# Fitting an antibody to 8-oxo-dGTP diphosphatase

Let's begin with an aspartate. It sits in a loop of our target, 8-oxo-dGTP diphosphatase from Flammeovirga, and both chains of our starting antibody Fv reach toward it.

Here is the target: MTTKQLLQVATAVIINPDSPEEFLLAKRPLDRHLGGQWEFAGGKIEEGEDPEHAIVRELKEEFDIEVEVINKVCQHVYHYPEVSLDLHTFRVKIVSGDIKLLEHDAAVWVSKNEVETYLLASSNHEILQHI

And here is the starting design: VH: EVQLQQSGTVLARPGASVKMSCEASGYTSTFRGLHWLKKRPGQGLEWIGTIYPYDGRTSYNQRFKGKAKLTAVTSTSTAYMELSSLTNEDSAVYYCTRRSWGGNDPRLVAYWGQGTTLTVSS VL: DIQMTQTTSSLSASLGDRVTISCRASQDIKNYLTWYQQKPDGTVKLLIYYASSLGSGVPSRFSGSGSGTDYSLTISNLEQEDVANYFCQQNYKSPKTFGGGTKLEIK

Predicted starting complex, target first:
């Protein structure tokens, strides 16, 4: 394999506004690629889009919330058989709105220690080293 | 506008159990926590625990594990706290509270119930 | 547990004054500090969250400052309606804990 598409993806560590040592995991829909796995929510960074703008836009689309980026957590590349992802991960806080599950099947607030009880998407495991 | 209406004053005997309620009129976020607090005369507020109505998950202060049980009924927007094996130390005012963002104002608002007074006496 | 200390339990000041109320944490709480106002009728209002962010509908004469373990609430141009008990809360780590409060009276 000489070259795969390298997709630019933004992901979020969404801080629980009621308990900031916790963050949100969201469950991918069963009818989508890698369905049923849990993830740090996010999506594709559009052409010409700043990664911080992308995560703010994606979380509005997925949960109907407004967020503010606190800091960048990490950036890492993950290689799936068909595609590689360049994941830009940001810690964010909710500044307005209540979470609605517009695209995910479920969501939970978890601590870092609780994450291992969930089937986490392979590309997201590296994020745990940096939170 | 969100209001937290708590149930009325409770008189109880040592060893009994009581259940008090907190009804959230208006709007309630299922992913925001509802917090229960204890206030005794001459002492500061103590956090008892938090319940998340979305999935019923609870988080407790270690000192109240086994003493307090938090539940919620989302269809009626009502949270409950049950206190068991009552002693005189449980005599207090109990508050429910939550935070939410204001409607047109993205800044935070706290909502507090009026409090439920519990008196435990022989 | 993170202990929250307000060493001043009561404070007396005149209308128009500027007053500062202090709150100290027993360890770094990473700015997860909230200030509340409890009026004499028992109603409670969130004034400041995340150490310095102003709550909804709160007049700009209220401000919060500090970091780490030391935090302050400042009330400028004191008004009669500011007669209240002011207490802080940390929500950085469980259990969430509160300061003992500072009662503010006008002259």
């Amino acid at each position: 394999m000489t070259t795969k598409q390298l997709l630019q993806v933004a992901t979020a560590v969404i801080i629980n506004p009621d308990s900031p040592e916790e963050f949100l995991l969201a469950k991918r829909p069963l009818d989508r690629h890698l369905g049923g796995q849990w993830e740090f929510a996010g999506g594709k960074i559009e052409e010409g889009e700043d990664p911080e703008h992308a995560i703010v836009r994606e979380l509005k689309e997925e949960f109907d919330i407004e967020v503010e980026v606190i800091n960048k957590v990490c950036q890492h590349v993950y290689h799936y058989p068909e595609v590689s992802l360049d994941l830009h991960t940001f810690r964010v806080k909710i500044v307005s709105g209540d979470i609605k599950l517009l695209e995910h099947d479920a969501a939970v607030w978890v601590s870092k220690n609780e994450v291992e009880t969930y089937l986490l998407a392979s590309s997201n495991h590296e994020i745990l080293q940096h939170i | 506008e969100v209001q937290l209406q708590q149930s009325g004053t409770v008189l109880a005997r040592p060893g009994a159990s009581v259940k008090m309620s907190c009804e959230a009129s208006g709007y309630t976020s299922t992913f925001r926590g509802l917090h229960w607090l204890k206030k005794r005369p001459g002492q500061g507020l103590e956090w008892i625990g938090t319940i998340y109505p979305y999935d019923g998950r609870t988080s407790y202060n270690q000192r109240f594990k086994g003493k307090a049980k938090l539940t919620a009924v989302t269809s009626t927007s009502t949270a409950y706290m049950e206190l068991s094996s009552l002693t005189n130390e449980d005599s207090a005012v109990y508050y429910c509270t939550r935070r939410s963002w204001g409607g047109n104002d993205p800044r935070l608002v706290a909502y507090w119930g009026q409090g439920t007074t519990l008196t435990v006496s022989s | 547990d993170i202990q929250m200390t307000q060493t001043t339990s009561s404070l007396s000041a005149s209308l128009g004054d500027r007053v500062t109320i202090s709150c100290r944490a027993s360890q770094d709480i990473k700015n997860y500090l909230t200030w509340y106002q409890q009026k004499p009728d028992g109603t409670v209002k969130l004034l400041i969250y995340y150490a310095s962010s102003l709550g909804s509908g709160v007049p700009s004469r209220f401000s919060g400052s500090g970091s780490g373990t030391d935090y302050s609430l400042t009330i400028s141009n004191l008004e009669q309606e500011d007669v209240a008990n002011y207490f802080c809360q940390q929500n950085y780590k469980s259990p969430k804990t509160f300061g003992g409060g500072t009662k503010l009276e006008i002259k």

That aspartate is D18. Target residues have no prefix, H: and L: mark the antibody's heavy and light chains, and numbering is sequential along each chain. Every structure and outcome here is a computational prediction, not a laboratory measurement.

## 1. H:H35→V and L:N91→K

H:H35, in CDR-H1, hydrogen-bonds to D18 and rests against it. L:N91, in CDR-L3, grazes P17, D18 and P20. The predicted call on valine and lysine here: far worse.

No reliable pose emerges, so we have no new contacts to read. Valine cannot make histidine's hydrogen bond, which may contribute. We keep the starting design.

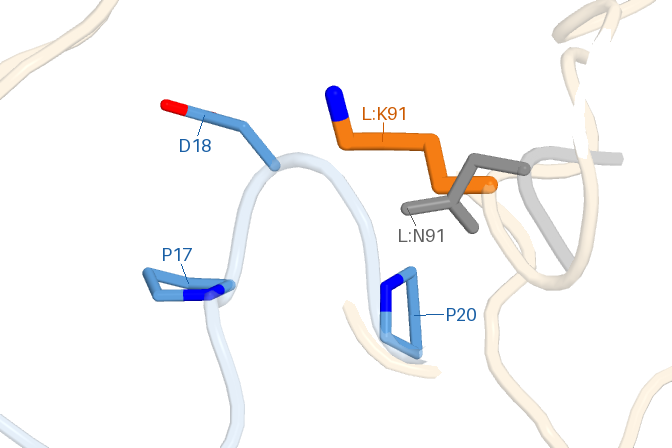
L:N91→K beside P17, D18 and P20, with the old side chain gray, the new one orange and target residues blue. The close-ups each come from a single predicted structure, whose polar contacts are dashed; the text counts only contacts that most of the models share.

## 2. H:R32→Y and L:Y32→I

H:R32, in CDR-H1, lies against P17 and forms a salt bridge with D18. L:Y32, in CDR-L1, leans on P20. In the model, this pair seems to hurt binding badly.

The replacements still touch their prolines, but the salt bridge is gone, and H:Y52 no longer rests on D18. Taking a positive partner from that aspartate is a plausible cause. Neither change stays.

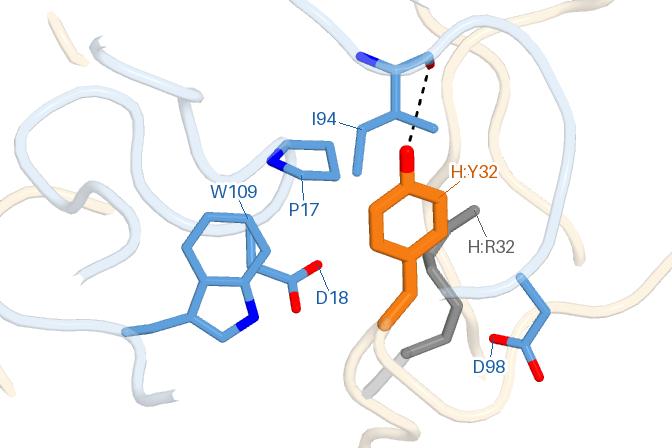
H:R32→Y with P17, D18 and D98.

## 3. L:Y32→W and L:N91→I

Again, L:Y32 touches P20, and L:N91 only skims that loop. This mutant's predicted affinity, set against the starting design, comes out ahead.

Tryptophan covers I15 as well as P20, and isoleucine settles against P20. L:Y50 picks up K93, although H:Y54 leaves L101. More nonpolar surface around the proline probably helps. We carry both changes forward.

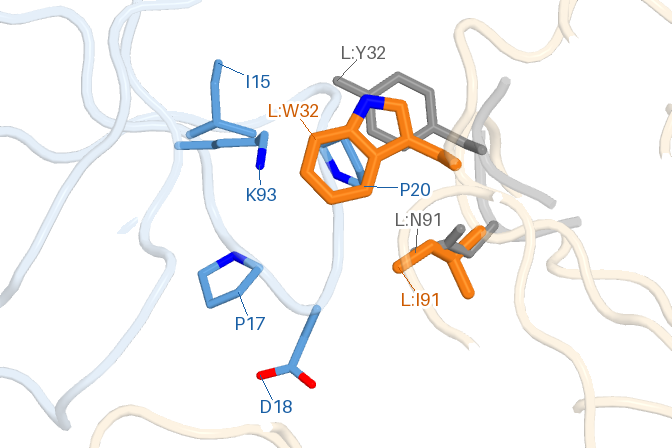
L:N91→I and L:Y32→W with I15, P20 and K93.

## 4. H:F31→Y and H:W101→F

H:F31, in CDR-H1, contacts I99, L101 and A107, and its backbone bonds to W109. H:W101, in CDR-H3, spans P17 and I94 through G97, bonding to the V95 backbone. The computed call: better.

Tyrosine keeps the old contacts and adds a hydrogen bond to the A107 backbone. The smaller phenylalanine still covers I94 through G97. Nearby, H:R32 gains a salt bridge with D98, and H:S29 bonds to the I99 backbone. These polar additions may explain the gain, though we cannot credit either change alone. Both join the best design so far.

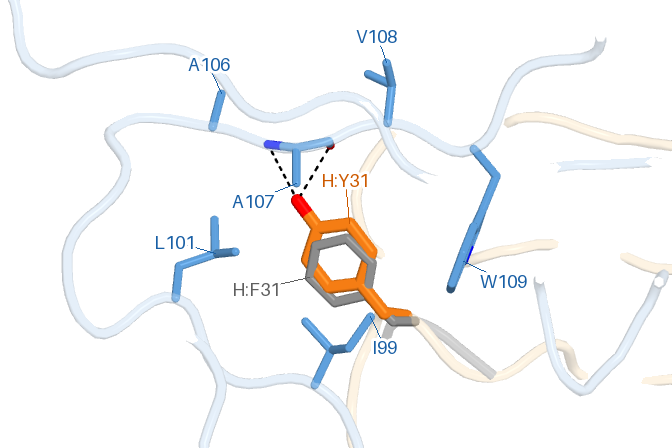
H:F31→Y with I99, L101, A107 and W109.

## 5. H:R32→Y and L:Y92→G

H:R32 now pairs with D18 and D98 while touching P17. L:Y92, in CDR-L3, merely brushes P20 and E21. These changes seem to hurt predicted binding.

The new tyrosine touches P17 and D98 and bonds to the G97 backbone, while glycine stays marginal. A neutral ring apparently cannot stand in for a positive charge between aspartates. We discard both.

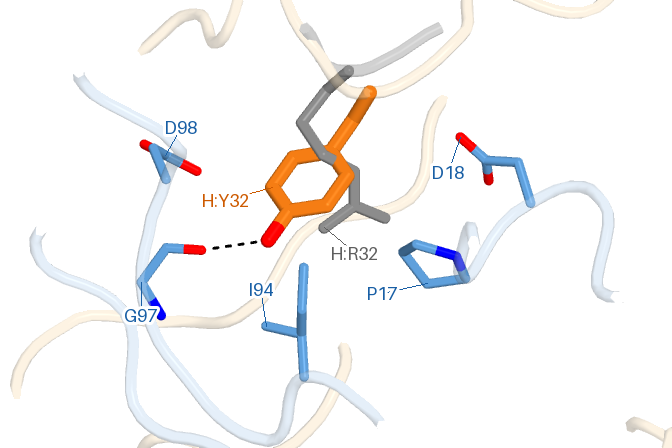
H:R32→Y with P17, D18, G97 and D98.

## 6. H:R32→H and H:Y52→A

Alongside that bridging arginine, consider H:Y52 in CDR-H2, which hydrogen-bonds to N16 and lies against D18 and W109. Modelled affinity falls far behind the best design so far.

Histidine manages a hydrogen bond to D98 but no salt bridge, and alanine makes no lasting contact. Losing the charge and the aromatic ring together probably accounts for the drop. Neither change is kept.

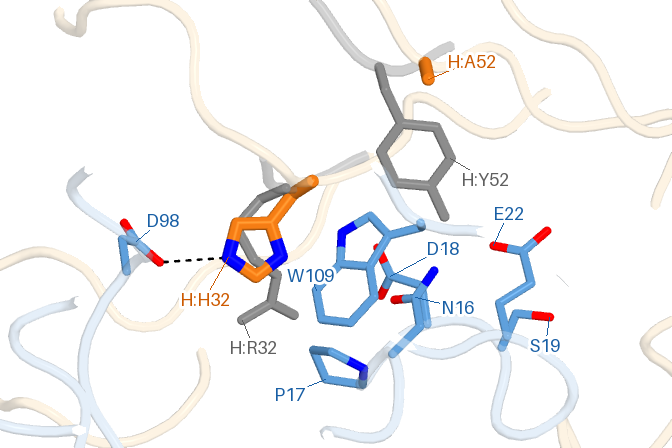
H:R32→H and H:Y52→A with N16, D18, D98 and W109.

## 7. H:Y52→R and L:S94→R

H:Y52 sits among N16, D18 and W109, while L:S94, in CDR-L3, hardly reaches E21. The predicted call on arginine at both: worse.

H:R52 pairs with E22 and bonds to the W109 backbone, and L:R94 pairs with E21 and E22. But the tyrosine's packing disappears, as does H:H35's bond to D18. Salt bridges to the glutamates seem poor compensation for disturbing the aspartate's surroundings, so we move on without them.

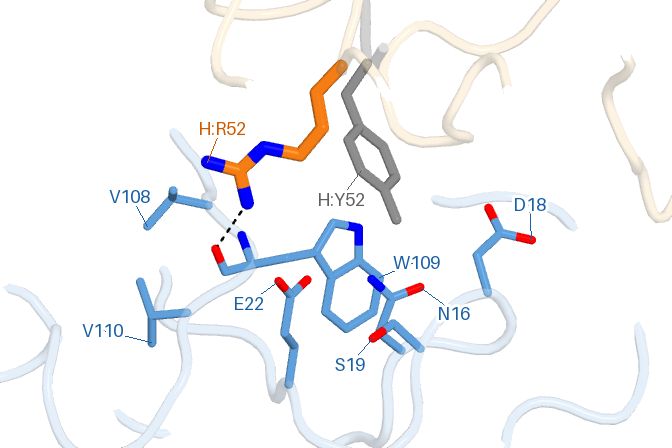
H:Y52→R with N16, D18, E22 and W109.

## 8. H:R32→M and H:Y52→F

Recall that H:R32 bridges D18 and D98, and H:Y52 bonds to N16. In the prediction, methionine and phenylalanine seem to weaken binding.

Methionine retains only P17. Phenylalanine fits against N16, D18 and W109, but has no hydroxyl for the hydrogen bond. This suggests that shape without the polar groups is insufficient. The best design so far stands.

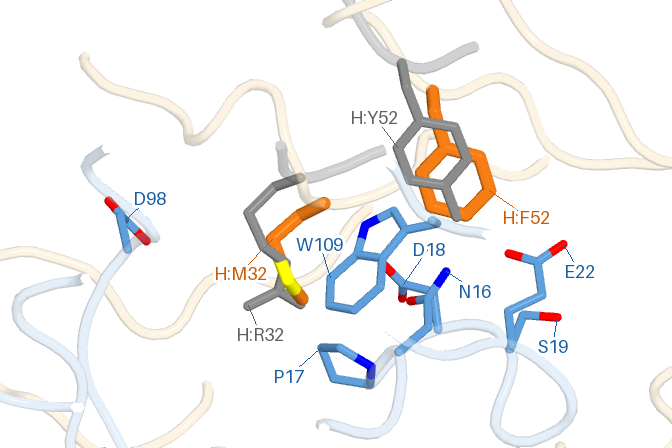
H:Y52→F and H:R32→M with N16, P17, D18 and W109.

## 9. H:T28→I, H:D55→N, H:P106→G and L:I29→V

H:P106, in CDR-H3, grazes V95 and S96. The others, in CDR-H1, CDR-H2 and CDR-L1, have no stable hold on the target. Computed affinity comes out ahead of the best design so far.

The glycine backbone hydrogen-bonds to S96, H:N55 brushes V108, and H:I28 and L:V29 remain unengaged. Elsewhere, H:R57 gains contact with W109, and H:Y52 closes on N16. Removing proline frees the backbone and restores its NH, a plausible contribution that this mutant does not isolate. All four changes go forward.

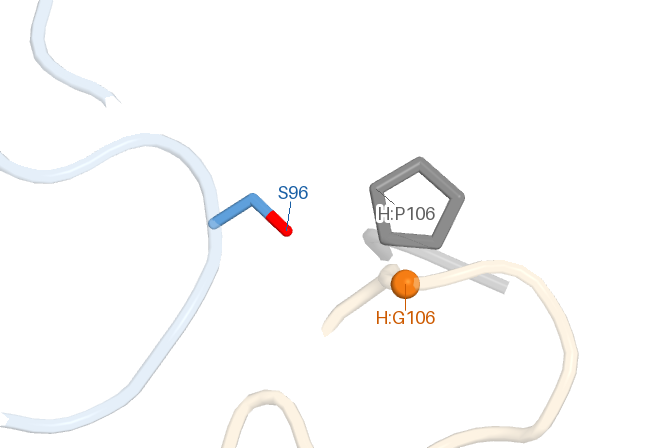
H:P106→G beside S96.

## 10. H:R32→L, H:Y54→S, L:Y92→T and L:K96→T

H:R32 holds the aspartates, and H:Y54, in CDR-H2, now covers V108 and W109 and bonds to the latter's backbone. In CDR-L3, L:Y92 skims P20 and E21, and L:K96 bonds to S19. The predicted call: far worse.

Leucine keeps only P17, H:S54 and L:T96 lose steady contact, and L:T92 stays peripheral. The damage probably reflects stripping several parts of the interface at once. We keep none of it.

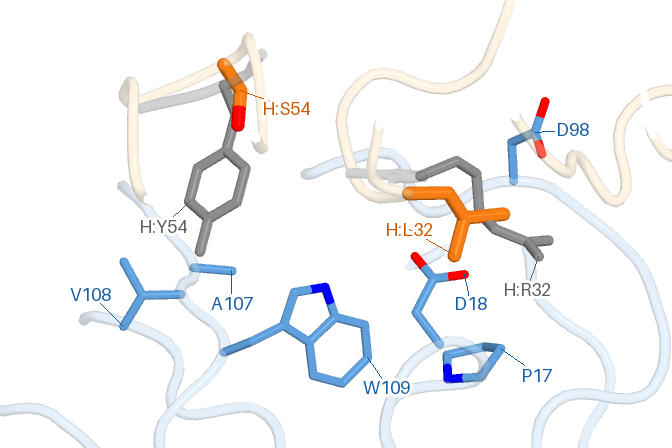
H:R32→L and H:Y54→S with D18, D98, V108 and W109.

## 11. H:P53→L and H:G102→N

H:P53, in CDR-H2, has no consistent target contact, and H:G102, in CDR-H3, just brushes D98. These changes seem not to matter for predicted binding.

Neither new residue engages the target, which may be why. L:W32 gains P17 while H:Y52 loses some packing, with little net effect. We stay with the best design so far.

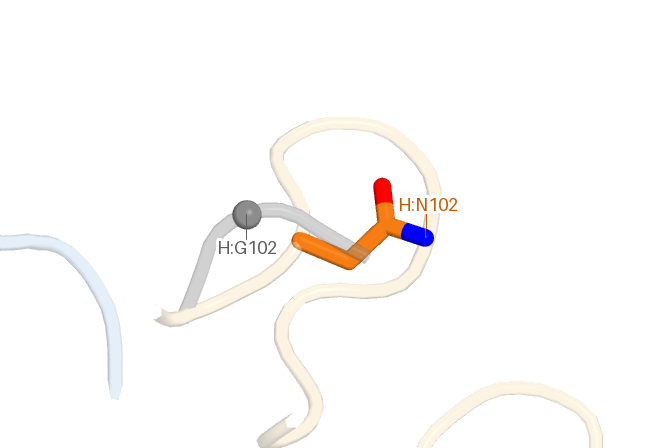
H:G102→N, with no target residue near enough to draw.

## 12. H:R99→Y, H:F101→Y, L:W32→S and L:I91→D

In CDR-H3, H:R99 forms a salt bridge with D18, and H:F101 covers I94 through G97. L:W32 touches I15, P20 and K93, and L:I91 touches D18 and P20. This mutant's expected affinity comes out behind.

H:Y101 preserves the packing and adds a bond to the I94 backbone. However, H:Y99 loses the salt bridge, L:S32 disengages, and L:D91 only grazes the loop. Lost nonpolar cover and a negative charge near an acidic loop could both contribute. We set these changes aside.

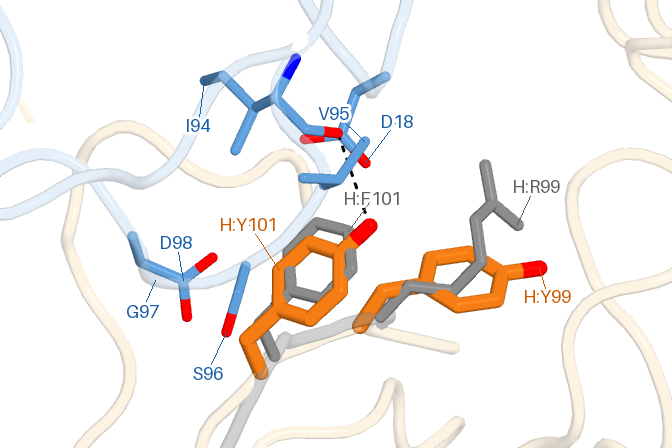
H:F101→Y and H:R99→Y with D18 and I94 through D98.

## 13. H:S29→Y, H:N55→Y, L:S94→G and L:K96→Y

H:S29, in CDR-H1, touches D98 and bonds to the I99 backbone, while H:N55 grazes V108. L:S94 and L:K96 hydrogen-bond to E21 and S19, respectively. The modelled call: worse.

H:Y55 gains V108 packing and a bond to the W109 backbone, and L:Y96 still bonds to S19. But H:Y29 loses its hold, L:G94 gives up the E21 bonds, and H:Y52 and H:Y54 shed packing. The small serines may simply suit their places better. Nothing is carried forward.

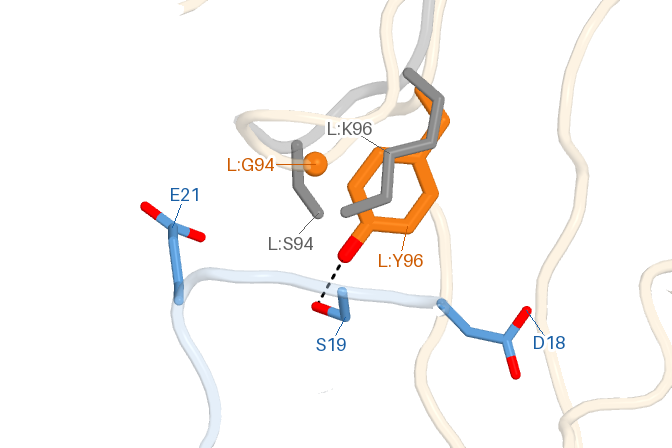
L:K96→Y and L:S94→G with D18, S19 and E21.

## 14. H:R57→K, H:G106→S, L:I91→L and L:S94→R

H:R57, in CDR-H2, pairs with E22 and E114 and contacts W109. H:G106 bonds to S96, L:I91 rests on D18 and P20, and L:S94 bonds to E21. Together, the changes seem to leave predicted binding about the same.

Lysine preserves the salt bridges, and serine keeps the backbone bond. Leucine sits more loosely, while L:R94 pairs with E21 and E22. Gains and losses may cancel, and we leave the design as it is.

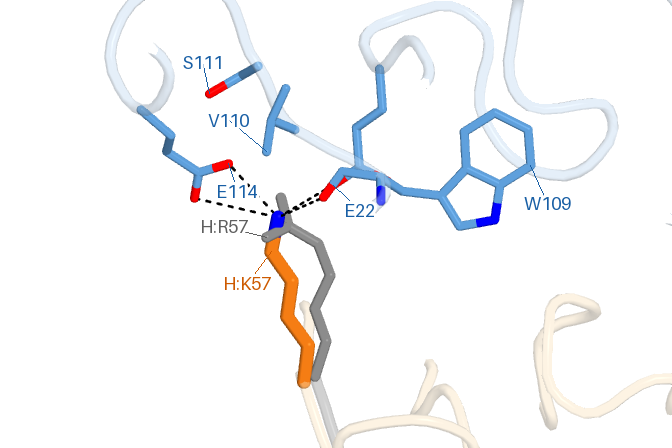
H:R57→K with E22, W109 and E114.

## What this target wants

Our overall best is mutant 9, which includes the changes from mutants 3 and 4 and is predicted to bind far better than the start.

Here is its sequence: VH: EVQLQQSGTVLARPGASVKMSCEASGYISTYRGLHWLKKRPGQGLEWIGTIYPYNGRTSYNQRFKGKAKLTAVTSTSTAYMELSSLTNEDSAVYYCTRRSFGGNDGRLVAYWGQGTTLTVSS VL: DIQMTQTTSSLSASLGDRVTISCRASQDVKNWLTWYQQKPDGTVKLLIYYASSLGSGVPSRFSGSGSGTDYSLTISNLEQEDVANYFCQQIYKSPKTFGGGTKLEIK

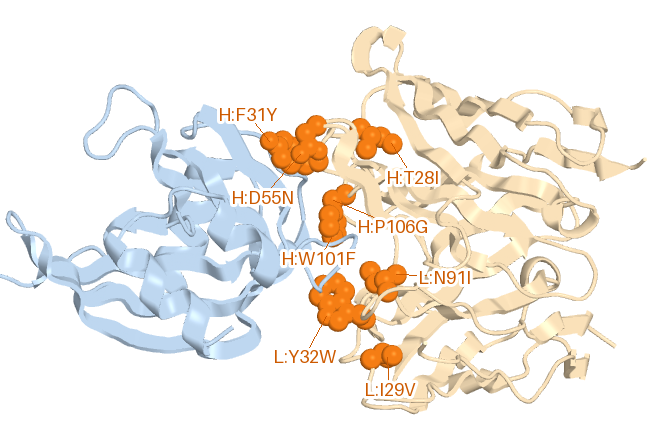
The whole final complex, with the target pale blue, the binder pale orange and side chains that differ from the start as orange spheres.

The predictions favor surrounding D18 with positive charge and hydrogen bonds, from H:R32, H:R99, H:H35 and the H:G33 backbone. H:R32 also reaches D98, and every mutant replacing it falls behind, though always in company with other changes.

They favor aromatic rings with polar tips near W109, namely H:Y31, H:Y52 and H:Y54. They also favor nonpolar cover, from H:F101 along I94 through G97 and from L:W32 and L:I91 around P20. Serines suit H:29 and L:94, and lysine at L:96 serves S19. Either arginine or lysine at H:57 can meet E22 and E114, and glycine or serine at H:106 lets the backbone reach S96.

Within the limits of changes tested in groups, the predictions argue against charge at L:91, against shrinking the contacting rings to alanine or serine, and against trading the network around D18 for new contacts elsewhere.